A glutamate, carrying its negative charge on a helix beside a pair of phenylalanines, is the most distinctive residue of this site on a lysozyme from Sphingomonas. The binder is a 90-residue miniprotein with three helices.

Target sequence: MVPSDAIVLFVRNTEGLARKRSDGRVEAYLPTPDDVPTIGYGSTGPDIALGTIWTVAQCEARFAAQLQEFASGVLTALDGAPVTQGQFDAMVSLAYNIGIGALRNSTLLKLHKAGDYASAAAQFARWNKQAGKVLNGLTIRRAAEAEFYRS

Starting binder: HEFKKIIKQIEKLLERMDEIVEKIKKEFGDDKNQPTKKTLEQLKRILKIFELLLKAIENGDVDEEELIKLLNALLVFIVRFIRKFRKRRQ

A model of the two together, with the target as the first chain:
Amino acid sequence: MVPSDAIVLFVRNTEGLARKRSDGRVEAYLPTPDDVPTIGYGSTGPDIALGTIWTVAQCEARFAAQLQEFASGVLTALDGAPVTQGQFDAMVSLAYNIGIGALRNSTLLKLHKAGDYASAAAQFARWNKQAGKVLNGLTIRRAAEAEFYRS
Amino acid sequence: HEFKKIIKQIEKLLERMDEIVEKIKKEFGDDKNQPTKKTLEQLKRILKIFELLLKAIENGDVDEEELIKLLNALLVFIVRFIRKFRKRRQ
């Protein structure tokens, strides 16, 4: 199972595209002086350095590949448990934001594996904090992901 | 300037959602052809999410750039709903 086009677009839009040039191409940058070179929708890797310039299409393709890596992690964490496309998409989106380790150890995944999908859907809302503070943006994002899960 | 553009986009979105709801009511106006309870509840929850987004924007409670990204992401739900509705007509 692979992420649907809808969840790929959803996650990509929540990440946003950084450092678009006037010619429409995208340049690599340092988010902070201590970070690694980053391009597009938050992409990093040994092939990305300051001076790297990609088209928007290249940024989108790299993002889709990164999202597929998280999708593979979610499939492994499910360990053969049944999953719908909507449930899968939602968990991939969440894992991209909170990390696959956090999803793997989550009450959400335990409830999903137990077949308690209503309770699992409710667990998305718990992941709305950064540095101990509730962020309205995360609350809204979690609610949208829960709707993917229920679809 | 960008803020006004975003508000206008939200207003257009809400108008389109009203049109979709009216179209659904017209298509399923008699008891034999009502939309499923699940579909209606999903639409209601999506509208609630947009209400939360609009309230956050009006209050200035969140970074406007972050909310623009969320608005664009939430439009995915509208596209899916429209496509799902059209497929049921086939």

Every structure and binding outcome here is a computed prediction, with no experiment behind it.

That glutamate is the target's Glu147, and the phenylalanines are its Phe10 and Phe148. The binder faces the site with its second and third helices. Each candidate adds substitutions to the best design so far and is compared with it.

What happens when the binder takes L52W, L67Q and F77D?

Prediction: The candidate ranks lower and has no reliable pose. Binder Phe77 had packed against target Phe10, Ala144, Glu147 and Phe148, while Leu52 only grazed target Ile140 and Leu67 made no steady contact. Aspartate would put a negative charge among nonpolar groups and near a glutamate, a plausible cost, though not one tested alone.

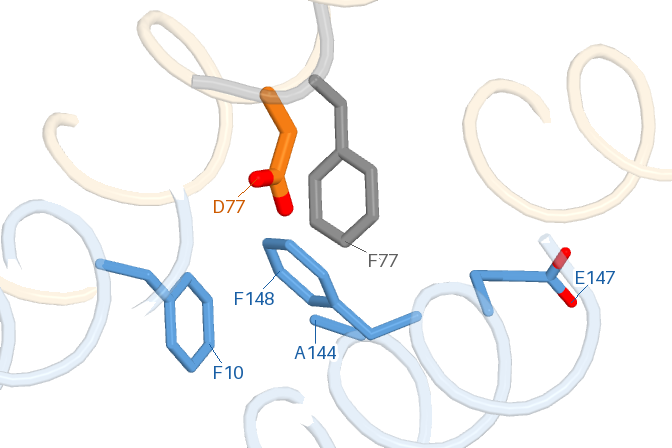
F77D, overlaid on the earlier pose, by target Phe10, Ala144, Glu147 and Phe148, with the old side chain gray, the new one orange and target residues blue. In every panel, a dashed line is a polar contact in that particular model; the text follows the consensus of the predictions, so the two can differ.

How does the combination I49L, L53N and F77Y fare?

Prediction: It is a poorer predicted binder, and its placement is uncertain. On the binder's second helix, Ile49 had rested on target Ala143 and Leu53 on target Ile140. Asparagine and the tyrosine hydroxyl both bring polar groups to largely nonpolar contacts, where they may lack hydrogen-bond partners.

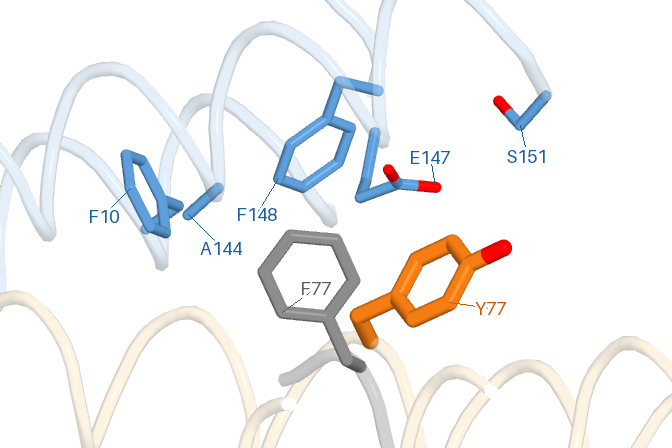
F77Y, overlaid on the earlier pose, by target Phe10, Ala144, Glu147, Phe148 and Ser151.

What about L53I with V62Q?

Prediction: This pair ranks worse, with no dependable binding arrangement. Isoleucine branches closer to the backbone than leucine and may fit target Ile140 differently. Binder Val62, in a loop, had only brushed target Asn136. Either substitution could be responsible.

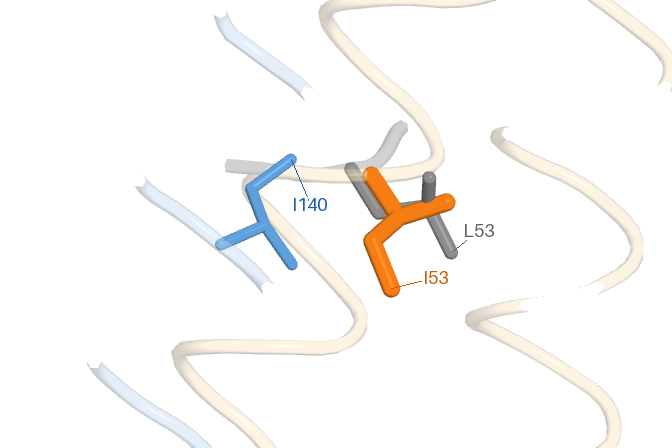
L53I beside target Ile140.

What does K69N do alone?

Prediction: The ranking is essentially unchanged, and the substitution is not kept. Lys69, on the binder's third helix, lay across target Thr14, Glu15 and Gly16 and hydrogen-bonded to the Glu15 backbone. The shorter asparagine only skims this stretch, while binder Ala73 gains contact with target Thr14. The lysine's hydrogen bond appears dispensable.

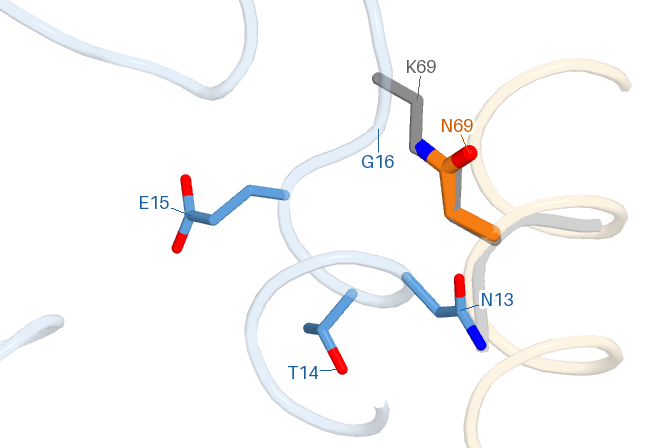
K69N near target Asn13, Thr14, Glu15 and Gly16.

How do R45Y, K69S and A73V perform together?

Prediction: They rank lower, and the model cannot place the binder with confidence. Tyrosine cannot reproduce the salt bridge from binder Arg45 to target Glu147. Serine shortens position 69, and valine adds bulk where binder Ala73 sat against target Phe10. Lost charge pairing and crowding are both possible causes.

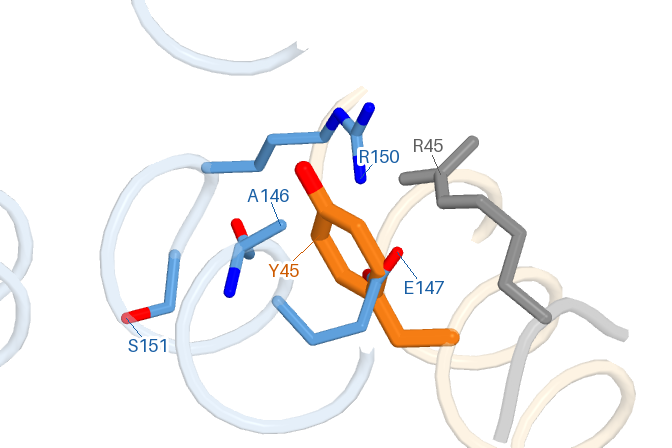
R45Y, overlaid on the earlier pose, by target Ala146, Glu147, Arg150 and Ser151.

And R45M, I49V and K69T?

Prediction: The result is a poorer predicted binder, again without a settled pose. Methionine keeps much of arginine's length but has no charge to offer target Glu147. Valine offers target Ala143 less surface, and threonine lacks lysine's reach toward target Glu15. Their effects cannot be separated.

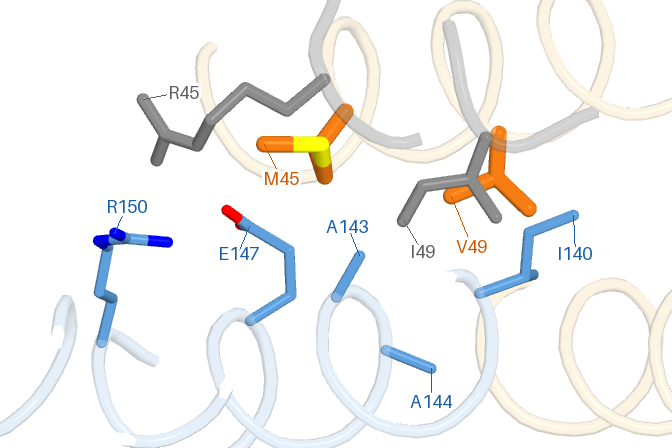
R45M and I49V by target Ile140, Ala143, Ala144, Glu147 and Arg150.

What follows from P35L, in the binder's second helix?

Prediction: The candidate ranks higher and becomes the best design so far. Neither residue steadily touches the target, so contacts do not explain the gain. Leucine can donate the backbone hydrogen bond that proline cannot, which may steady the helix.

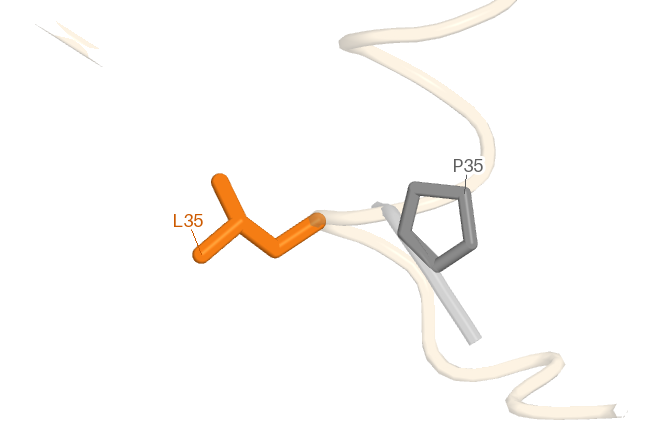
P35L, with the old binder overlaid on the new pose and no target residue close enough to draw.

What do V62I, K69N and R80H do as a set?

Prediction: They give a far better predicted binder, and all are carried forward. Binder Arg80 had packed on target Phe148 and hydrogen-bonded to Ser151; the compact histidine ring instead lies against target Ala6 and Phe148. Binder Ile62 loses valine's faint contact with target Gly137, and Asn69 again only skims the target.

Elsewhere, binder Gln42 gains a hydrogen bond to target Glu147, and Ile49 reaches target Ala144. Binder Ala56 picks up target Asn136 as Asp61 lets go of it. Since K69N was neutral earlier, the gain probably involves the other substitutions or the combination.

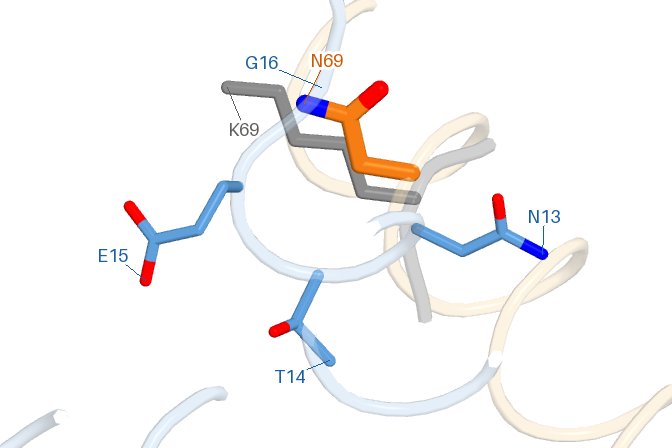
K69N alongside target Asn13, Thr14, Glu15 and Gly16.

What is the effect of I49Y and A73Q?

Prediction: The candidate ranks far lower, with no trustworthy pose. Binder Ile49 had fitted against target Ala143 and Ala144, and binder Ala73 against target Phe10, Asn13 and Thr14. Both replacements are larger and more polar, and may hold the helices away from the surface.

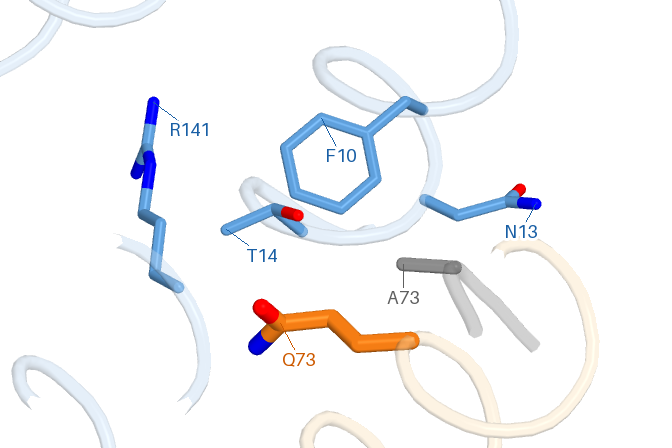
A73Q by target Phe10, Asn13, Thr14 and Arg141.

How does Q42L paired with N69R compare?

Prediction: It ranks worse. Binder Gln42 had hydrogen-bonded to both the side chain and backbone of target Glu147; leucine cannot, and merely grazes it. Binder Arg69 packs on target Thr14 and Gly16 and bonds to the Thr14 backbone. The bonds given up at Glu147 may matter more than those new contacts.

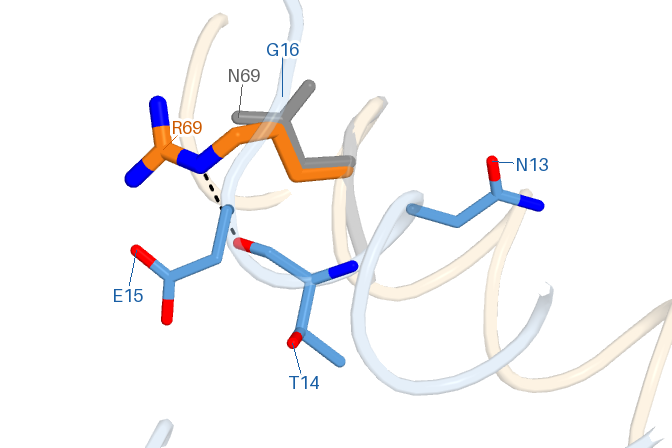
N69R near target Asn13, Thr14, Glu15 and Gly16.

Where do I49L, L53I and E66Q leave the design?

Prediction: It ranks far worse. Binder Leu49 still meets target Ala143 and Ala144, and Ile53 still meets target Ile140, while position 66 loses a slight touch on target Gly137. However, binder Asn72 loses its backbone hydrogen bond to target Asn13, Ala73 leaves target Thr14, and Leu74 leaves target Ile140. Small changes of shape may have shifted the third helix.

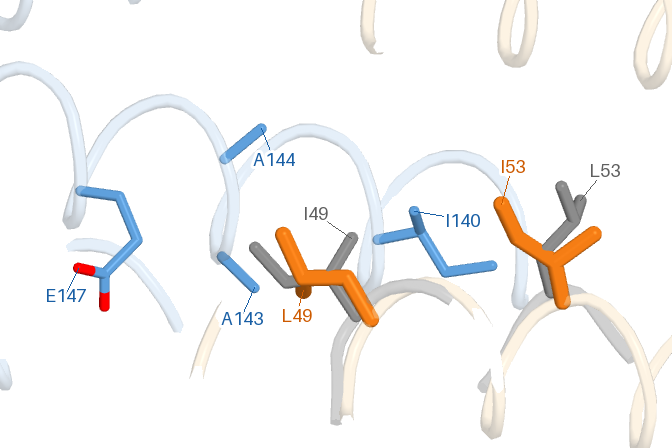
I49L and L53I by target Ile140, Ala143, Ala144 and Glu147.

What does F77L do by itself?

Prediction: This is a better predicted binder, and Leu77 is kept. It packs on target Ala144, Glu147 and Phe148 but no longer on Phe10, and binder Phe81 loses contact with target Glu147 and Ser151. The lost contacts do not account for an improvement; a smaller nonpolar side chain may simply settle more easily here.

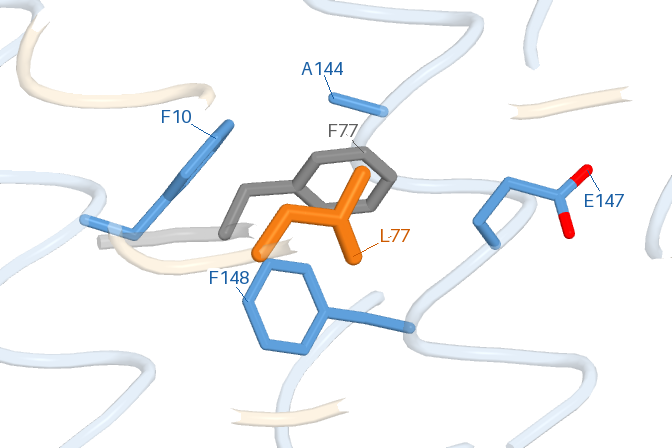
F77L among target Phe10, Ala144, Glu147 and Phe148.

What comes of R45E, L77W and R88Q?

Prediction: The design ranks far lower. Binder Glu45 puts a like charge beside target Glu147, where arginine made a salt bridge. The bulky Trp77 keeps target Glu147 and Phe148 but loses Ala144, and Gln88 drops a light contact with target Ser151. Binder Asn72 also loses its bond to target Asn13, and His80 parts from target Phe148. Repulsion and crowding could both contribute.

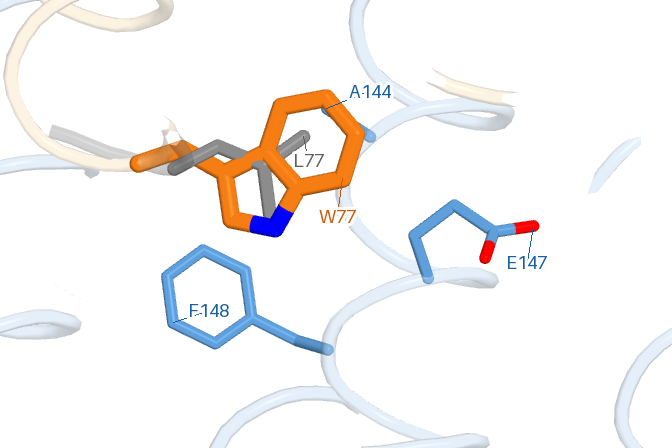
L77W by target Ala144, Glu147 and Phe148.

How does the binder respond to H1S and L13I?

Prediction: It ranks better, and both substitutions stay. These positions, at the binder's N-terminus and in its first helix, have no steady target contact before or after. Any benefit is presumably indirect, perhaps through the binder's own fold.

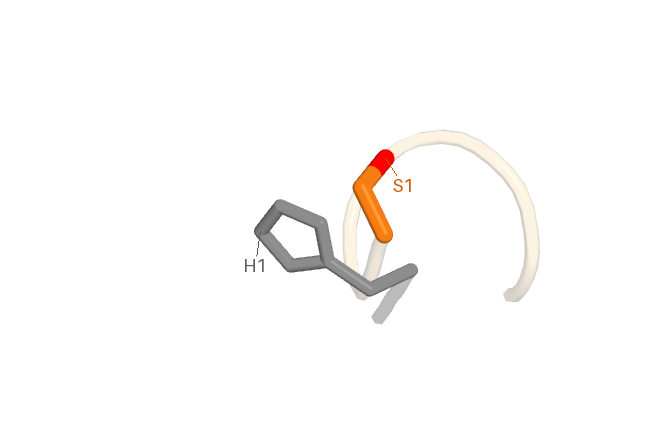
H1S, with no target residue close enough to draw.

What about K38A, L53I and K84Q?

Prediction: Together they make a poorer predicted binder. Binder Lys84 had packed on target Ser151 and hydrogen-bonded to its backbone; glutamine makes no steady contact. Ala38 loses a faint touch on target Arg150. Binder Ile53 stays on target Ile140, but Leu74 loses that residue, as in the previous L53I candidate, and Leu70 loses target Gly137. Isoleucine may disturb the neighboring leucines, though it is never tested alone.

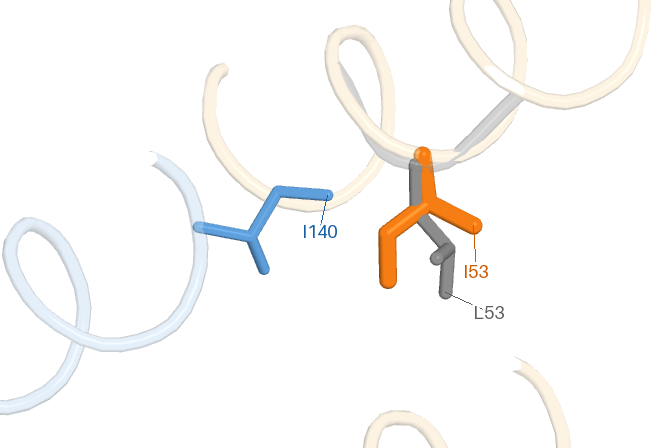
L53I against target Ile140.

How do I7K, A56S and I82L fare?

Prediction: The candidate ranks higher, and all are retained. Binder positions 7 and 82 make no steady target contact either way. Binder Ala56 had packed on target Asn136, whereas serine only brushes Asn136 and Ile140. Binder Ile46 gains contact with target Glu147, and His80 loses a hydrogen bond to target Ser151. These mixed changes offer no clear explanation.

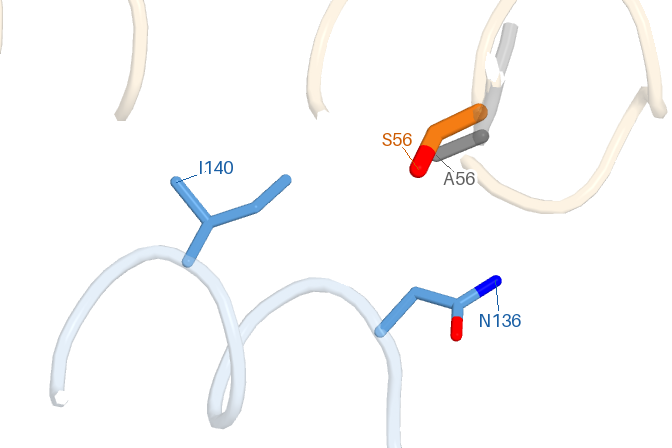
A56S near target Asn136 and Ile140.

This candidate is the best overall, ranking far higher than the start with a confidently predicted interface. It carries H1S, I7K, L13I, P35L, A56S, V62I, K69N, F77L, R80H and I82L.

Final binder: SEFKKIKKQIEKILERMDEIVEKIKKEFGDDKNQLTKKTLEQLKRILKIFELLLKSIENGDIDEEELINLLNALLVLIVHFLRKFRKRRQ

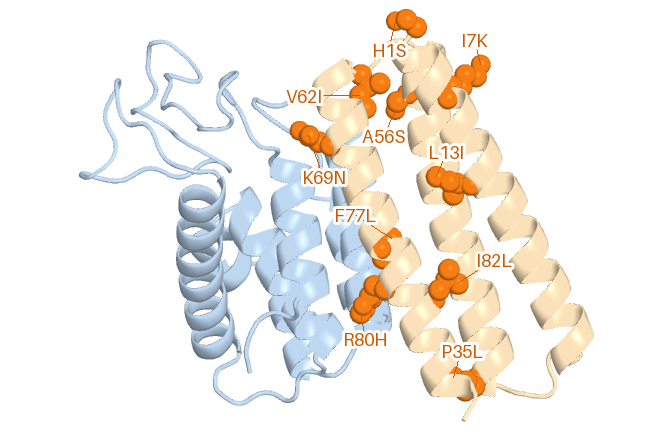
The final complex, with the target pale blue, the binder pale orange and side chains that differ from the start as orange spheres.

The predictions favor a close nonpolar fit bordered by polar contacts. Binder leucines 52, 53, 70 and 74 gather around target Ile140, Ile49 covers target Ala143, and the small Ala73 and Val76 meet target Phe10. Against target Ala144, Glu147 and Phe148, leucine at binder position 77 is preferred to phenylalanine, with His80 nearby on target Ala6 and Phe148.

At the border, the favored designs give target Glu147 a positive partner in binder Arg45 and a hydrogen-bond donor in Gln42. Binder Lys84 and Arg88 bond to the backbone of target Ser151, Asp61 to target Asn136, and the backbone of Asn72 to target Asn13. Binder position 69 accepts lysine or asparagine.

The predictions disfavor removing the partners of target Glu147 or placing negative charge beside it, enlarging binder Ala73, replacing Ile49 or Leu53, and putting polar or very bulky side chains at position 77. These cautions come from combined substitutions, so they are less certain than the preference for Leu77.